The target is an ABM domain-containing protein from Pseudomonadota, and the sequence used may be just one domain of it. Its binding site combined a helical surface with a neighboring loop and strand, offering hydrophobic side chains flanked by acidic ones. All structures and binding outcomes here were predicted computationally, and none was measured experimentally.

Target sequence: MAITVILEAKAKPGTGNDFIKTMQAILPDTRSYDGCIEINTYQNQDDADVMVLVGKWESREKYDKYLGWRHERGDLDTLGEALAGEPSIRYFDLTDA

Starting design, a 94-residue minibinder: DSPNKELKRLAKELKKAFEDEDIEAAKKVSKQLIKFFKKNMDANLNMEDARRARDAARDIAKRLGDKDPELKKIVKENRYLLFKALAPLAAMQQ

Predicted starting complex, target first:
Amino acid sequence: MAITVILEAKAKPGTGNDFIKTMQAILPDTRSYDGCIEINTYQNQDDADVMVLVGKWESREKYDKYLGWRHERGDLDTLGEALAGEPSIRYFDLTDA
Amino acid sequence: DSPNKELKRLAKELKKAFEDEDIEAAKKVSKQLIKFFKKNMDANLNMEDARRARDAARDIAKRLGDKDPELKKIVKENRYLLFKALAPLAAMQQ
């Protein structure tokens, strides 16, 4: 059953648009990764440095493999240097509401 | 309680290993942290102690990692486990 993965990140002060450029550069590979159905990046209207990535994935296991792949490339460490703190990650099932 | 006392101790030891530039201590404590997280990833871990360990691991990777290939591998794995531990804790604090 497909899941929704929500990642929230706060970029360092004044660098939210740089984060968006980074997402533009890396998300094509995310969309091509086994198990990614779609992914979109949203910028908080009240705080331009806060972004949310909303991804639809075939399973949590496939998302975890994707994270491991990003880690092996060094991308998670690079992401951490651009952020003000650790990102949050939450996993959701679609409901029929 | 017991996992969080161990995390606090390991975080302090990792920071000391970095400050002393002690590559062998850094490897030893990093291996202990990897084992700790494999056992305790789902525990309700103290976020500040996890952050201390994360910061020390980052500092070790940046300043000591290139001096010893084994340390470089160990700290890379430790940083991944720290990322996976902190992300759900951050979500709970929101």

The binder's fourth helix made most of the contacts. Its Y80 and F83 covered the target's L67 and L76, while its K76, R79 and K84 formed salt bridges with the target's E72, D77 and D64, respectively. From the third helix, R51 and R54 reached the target's E86. Every swap below refers to a binder residue.

## Step 1: I74V+Y80F

With I74V+Y80F, computed binding went up. Position 74, in helix 4, had no stable target contact before or after. F80 kept the tyrosine's fit against the target's L67, G68, H71 and L76, giving up only the hydrogen bond to the G68 backbone. This suggested that the ring mattered more than the hydroxyl, although neither swap was tested alone. The variant became the current lead.

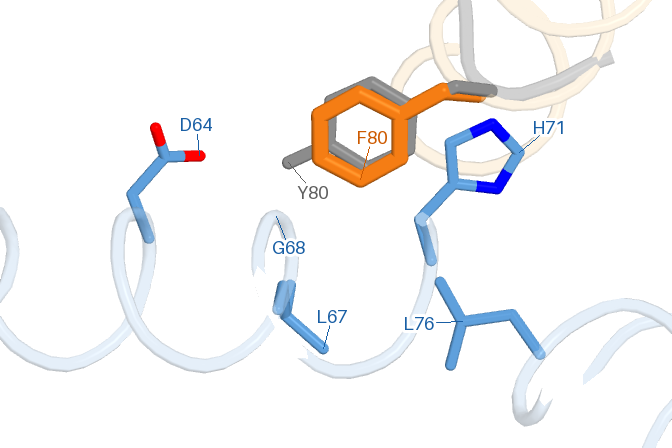
Y80F beside target D64, L67, G68, H71 and L76, with the old side chain in gray, the new one in orange and target residues in blue. Here and below, any dashes link polar atoms that lie close in one sampled model; the text follows the consensus of the predictions, so the two can differ.

## Step 2: N44D+D49A

The calculation strongly disfavored N44D+D49A. Neither loop position 44 nor position 49 in helix 3 engaged the target in either version, so contacts did not explain the loss. Moving a negative charge may have unsettled the start of that helix.

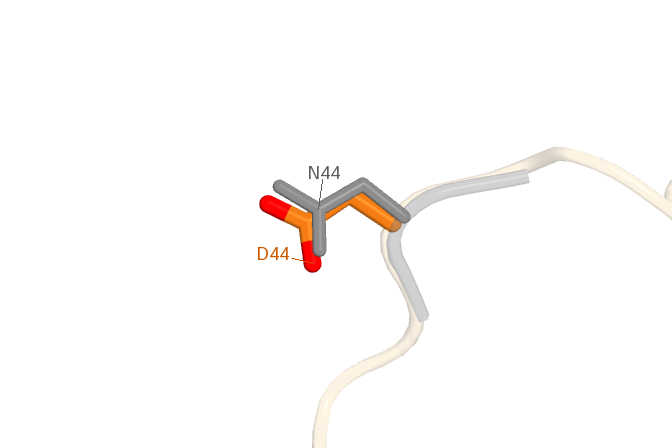
N44D, with no target residue near enough to draw.

## Step 3: K76Y+F80Y+F83M

K76Y+F80Y+F83M was predicted to impair binding severely, and the binder could not be placed reliably. In the lead, K76 paired with the target's E72, and F83 nestled among the target's L67, L76, P87 and I89. Losing the charge or trading that rigid ring for flexible methionine could each have hurt.

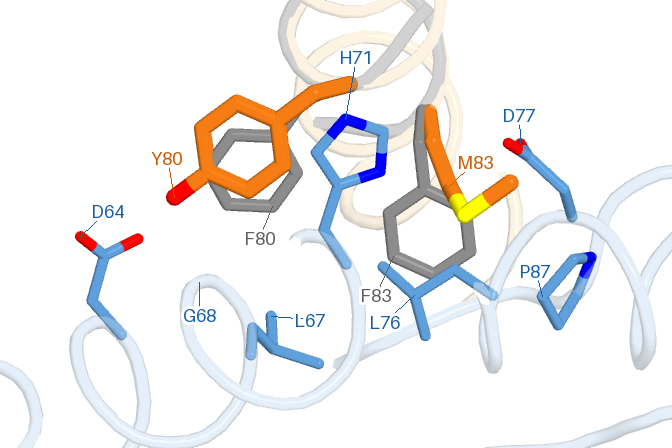
F80Y and F83M overlaid on the earlier pose, near target L67, H71, L76 and P87.

## Step 4: F18L+D55N+F80Y

The modelled interaction got weaker with F18L+D55N+F80Y. Positions 18 and 55, in helices 1 and 3, stayed out of the interface. Y80 regained its hydrogen bond to the target's G68, but an added hydrogen bond need not pay for burying a polar group. The result fitted a preference for phenylalanine without isolating it.

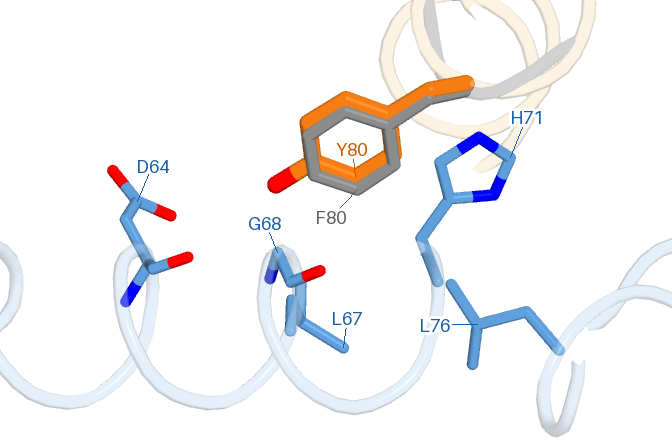
F80Y next to target L67, G68, H71 and L76.

## Step 5: K76Y+R79K+A91N

Computed binding fell sharply with K76Y+R79K+A91N, leaving no dependable pose. Tyrosine could not reproduce K76's salt bridge to the target's E72. The other swaps shortened the side chain reaching target D77 and put a larger, polar group where A91 met target R90. Any of these might have contributed.

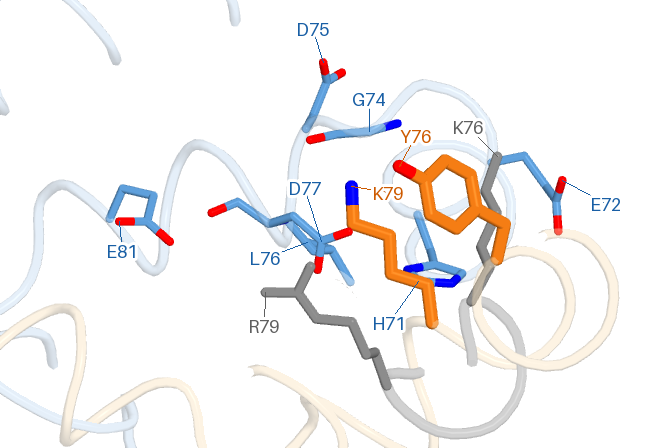
K76Y and R79K superimposed on the earlier pose, near target H71, E72 and D77.

## Step 6: K76T+K84N+Q94R

K76T+K84N+Q94R was heavily disfavored by the calculation, and its placement was uncertain. The lead's K76 and K84 had paired with the target's E72 and D64, and its terminal Q94 had hydrogen-bonded to target S88. Short, neutral replacements for the lysines probably left the acidic rim poorly matched.

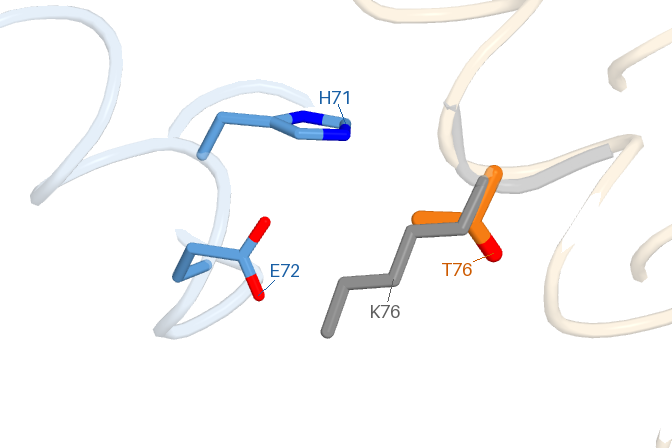
K76T laid over the earlier pose, beside target H71 and E72.

## Step 7: R51I+R58D+L86Y

For R51I+R58D+L86Y, the modelled interaction became far weaker, with no trustworthy arrangement of the complex. The binder's R51 had formed a salt bridge with target E86, its L86 had rested against that same glutamate, and R58 had grazed target E81. Removing positive charge and adding an aspartate near these acids was plausibly costly, as was the bulkier tyrosine.

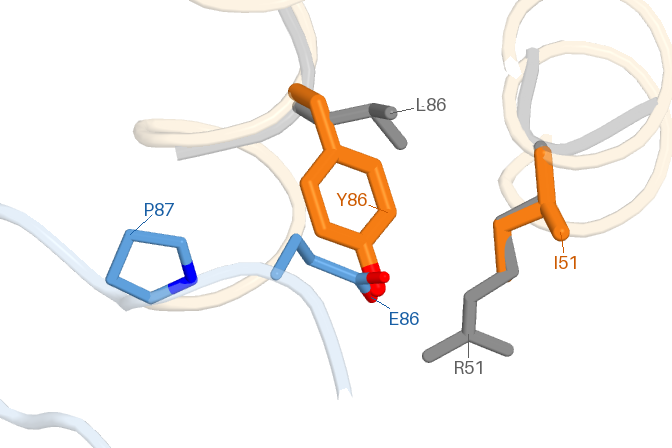
L86Y and R51I placed on the earlier pose, near target E86 and P87.

## Step 8: F83G+A87L+A91I

F83G+A87L+A91I sent computed binding steeply down, and the pose was unresolved. Glycine removed the ring that had filled the target's hydrophobic patch, and it also tends to destabilize helices. The binder's A87 and A91 had approached the target's strand closely enough for backbone hydrogen bonds to I89 and R90, so larger side chains may have crowded it.

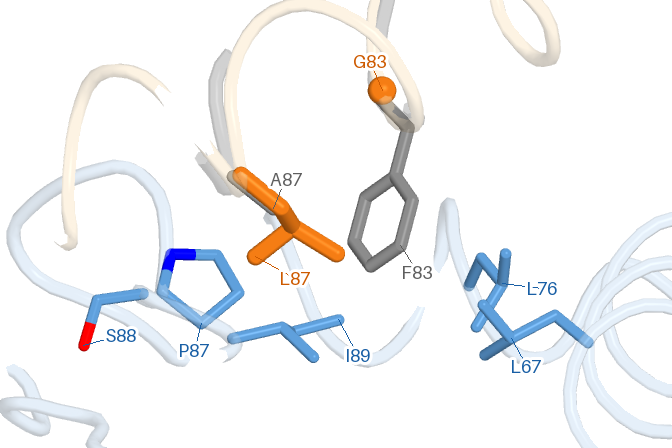
F83G and A87L overlaid on the earlier pose, near target L67, L76, P87 and I89.

## Step 9: R51A+K62I+R79Y

A large loss of binding was predicted for R51A+K62I+R79Y, which found no convincing position on the target. The original side chains had formed salt bridges with the target's E86, E81 and D77, respectively. All the replacements were neutral, again suggesting that this acidic surface needed positive partners.

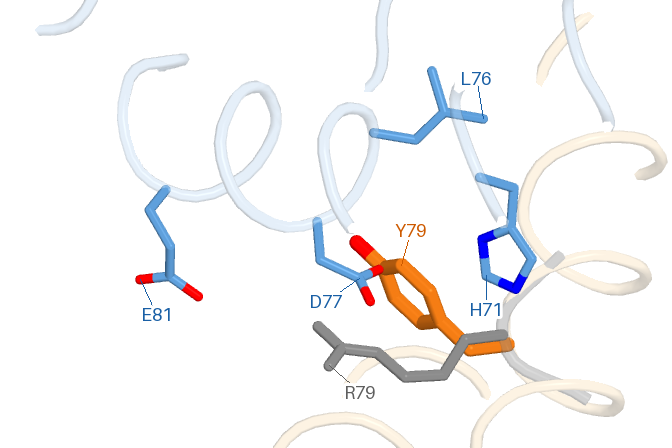
R79Y superimposed on the earlier pose, near target H71, L76, D77 and E81.

## Step 10: K76L+F80Y+Q94V

The calculation came out firmly against K76L+F80Y+Q94V and gave no reliable binding geometry. Leucine could mimic the hydrocarbon stem of K76 but not its charge pairing with target E72. Valine lacked the amide that Q94 had offered near target S88, and the hydroxyl returned at position 80. Their separate effects remained unknown.

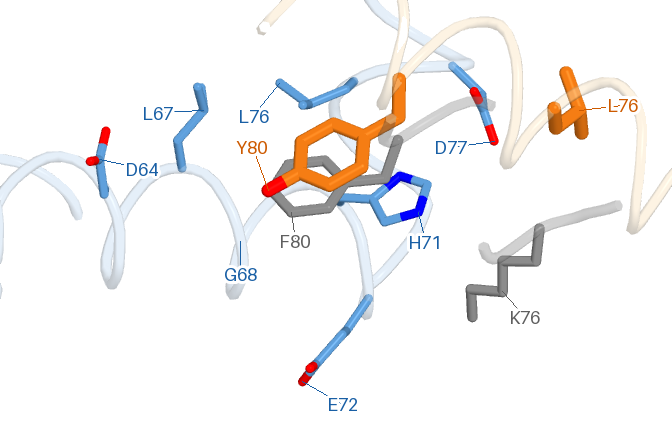
F80Y and K76L with target L67, G68, H71, E72 and L76.

## Step 11: K76R+F83Y+A87F

With K76R+F83Y+A87F, computed binding dropped substantially. R76 retained only the backbone hydrogen bond to target H71. Y83 hydrogen-bonded to target D77 and lay against the target's H71 and L76, abandoning L67, P87 and I89. F87 touched the target's P87 and I89 but lost the backbone hydrogen bond to I89.

Elsewhere, the binder's K62 lost its salt bridge to target E81, and R79 no longer rested against target D77. The added bulk and polarity appeared to have disturbed the central fit.

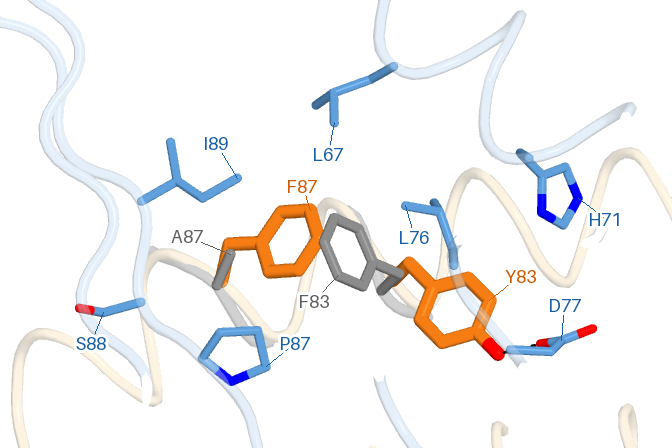
F83Y and A87F among target L67, H71, L76, D77, P87 and I89.

## Step 12: F37L+K76R+P88H

F37L+K76R+P88H was predicted to improve binding greatly. This time R76 kept the salt bridge to target E72, close contact with the target's H71 and E72, and the backbone hydrogen bond to H71, though not the hydrogen bond to E72's backbone. Position 37, in helix 2, stayed off the interface, and H88 lost the proline's faint contact with target I89. The binder's K62 and R79 gave up the same contacts as in step 11.

The contacts therefore did not explain the gain. Replacing a proline may have relaxed helix 4, but no swap could be credited individually. This variant became the current lead.

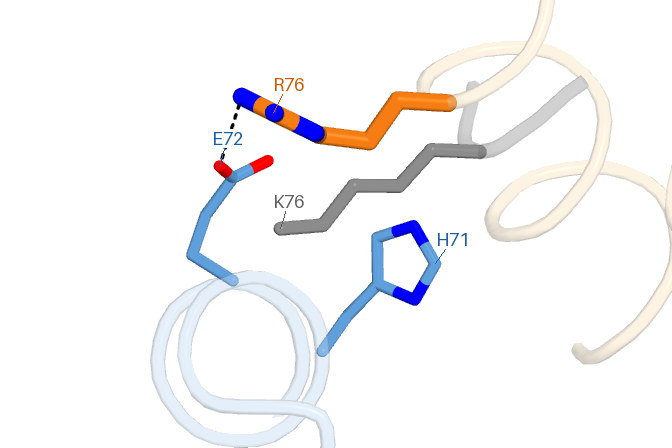
K76R beside target H71 and E72.

## Step 13: R76Y+R79S+A91M

The modelled interaction weakened drastically with R76Y+R79S+A91M, and the docking was uncertain. The lead's arginines had paired with the target's E72 and D77, which neutral side chains could not do through charge. Methionine may also have been too large where A91 met the target's S88 and R90.

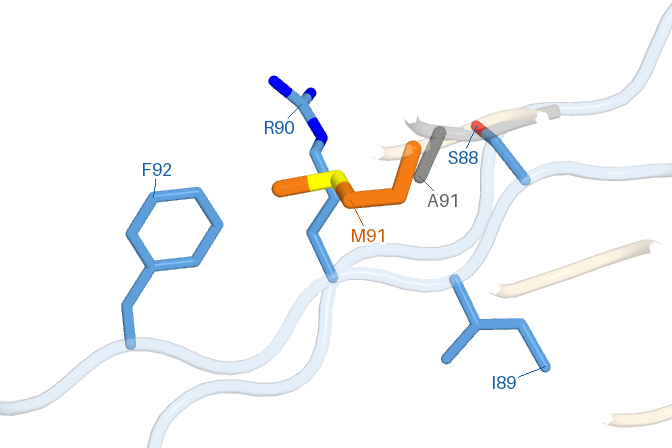
A91M laid over the earlier pose, near target S88, I89, R90 and F92.

## Step 14: A26S+D42G+N44D

A26S+D42G+N44D was strongly disfavored by the calculation and yielded no credible pose. None of these positions, in helix 2 and the following loop, had made a lasting target contact. N44D also appeared in step 2, hinting that this loop supported the binder's shape, though it was never changed alone.

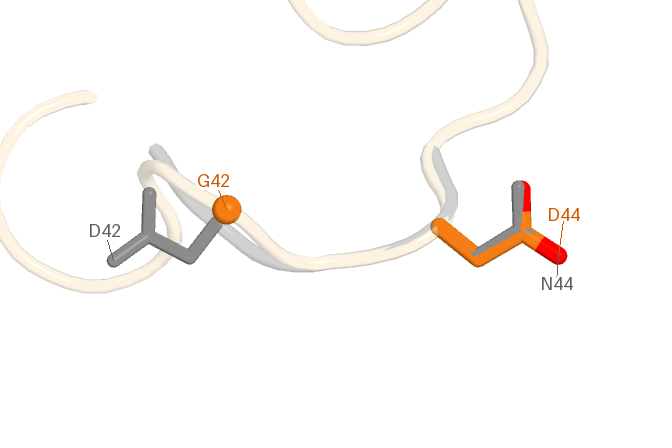
D42G and N44D overlaid on the earlier pose, with no target residue in drawing range.

## Step 15: K31R+K38E

K31R+K38E left computed binding essentially unchanged. Both positions lay in helix 2 and stayed clear of the target, which may be why even a charge reversal was tolerated. The current lead was kept.

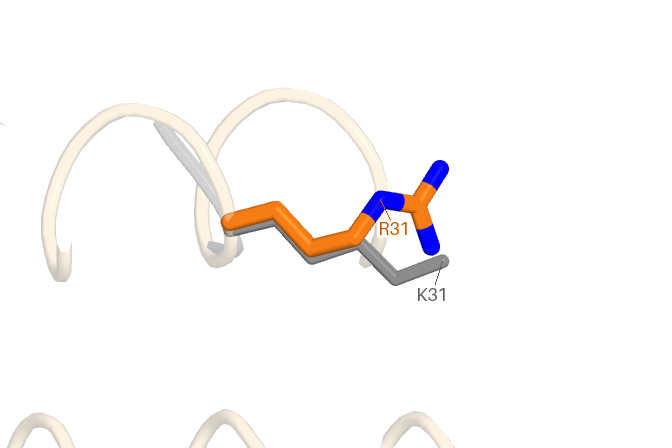
K31R, with no target residue close enough to show.

## Step 16: S2M+K31R

S2M+K31R was predicted to impair binding markedly. Neither residue contacted the target, yet the binder's F80 lost touch with target L76, and its A87 lost the backbone hydrogen bond to target I89. Since K31R had been tolerated in step 15, S2M at the start of helix 1 was the likelier cause, by an unclear route.

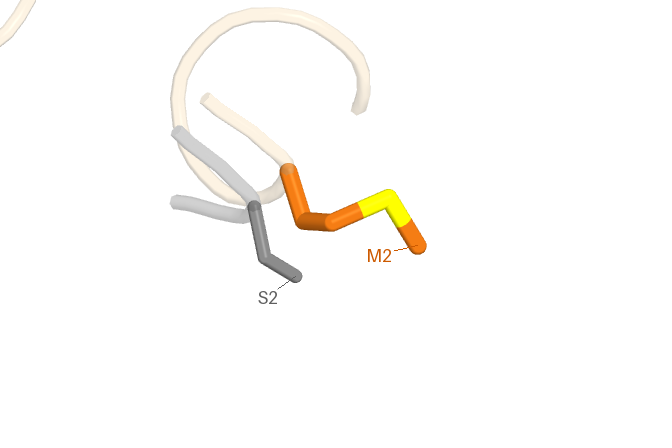
S2M, with no target residue nearby to draw.

## Step 17: A26S+K31R+N78L

With A26S+K31R+N78L, the modelled interaction stayed about as strong. None of these residues engaged the target, even position 78 in helix 4, although the binder's F83 slipped away from target I89. The current lead stood, and the tolerance of A26S pointed toward the loop swaps as the trouble in step 14.

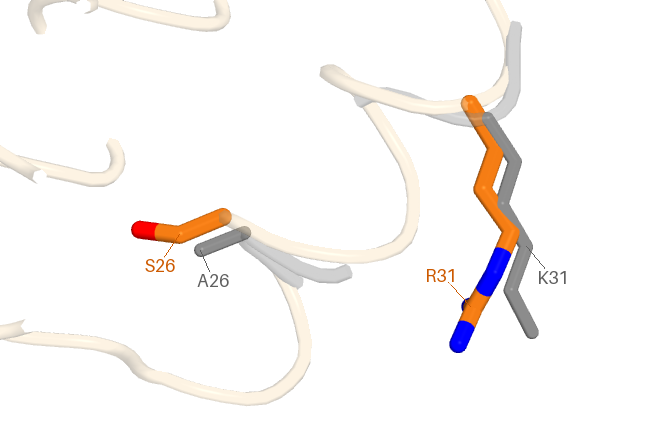
A26S and K31R, with no target residue within drawing distance.

## The resulting design

The best design came from step 12 and carried F37L+I74V+K76R+Y80F+P88H. Its predicted binding was far better than that of the starting design, and its interface was modelled with confidence.

Final sequence: DSPNKELKRLAKELKKAFEDEDIEAAKKVSKQLIKFLKKNMDANLNMEDARRARDAARDIAKRLGDKDPELKKVVRENRFLLFKALAHLAAMQQ

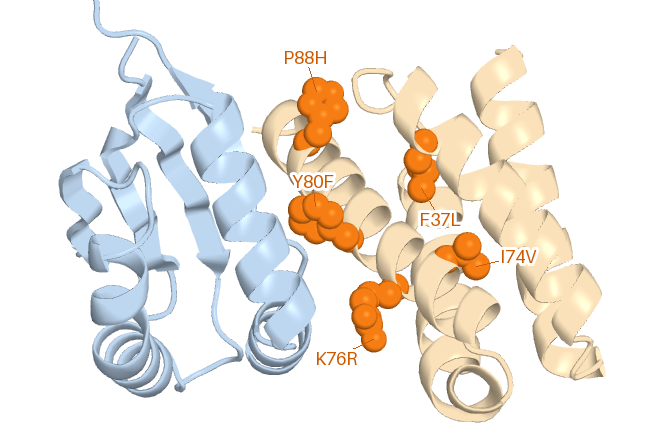
The whole final complex, with the target in pale blue, the binder in pale orange and side chains that differ from the start as orange spheres.

## What this target wants from a binder

The predictions favored a hydrophobic center on helix 4, with phenylalanine at binder position 80 against the target's L67, G68, H71 and L76, and another at 83 against the target's L76, P87 and I89. Small alanines at binder positions 87, 90 and 91 suited the close approach to the target's S88, I89 and R90.

Around that center, they favored long, positive side chains: binder R76 for target E72, R79 for D77, K84 for D64, and R51 and R54 for E86. The binder's L86 against target E86 and its Q94 hydrogen bond to target S88 completed the interface.

The calculation disfavored combinations that neutralized those charges, replaced F83, restored tyrosine at 80 or enlarged A87 or A91. It also disfavored variants altering the binder's N44 loop or S2, so distance from the target did not make a swap safe. Because swaps always came in groups, these preferences remain inferences about individual positions.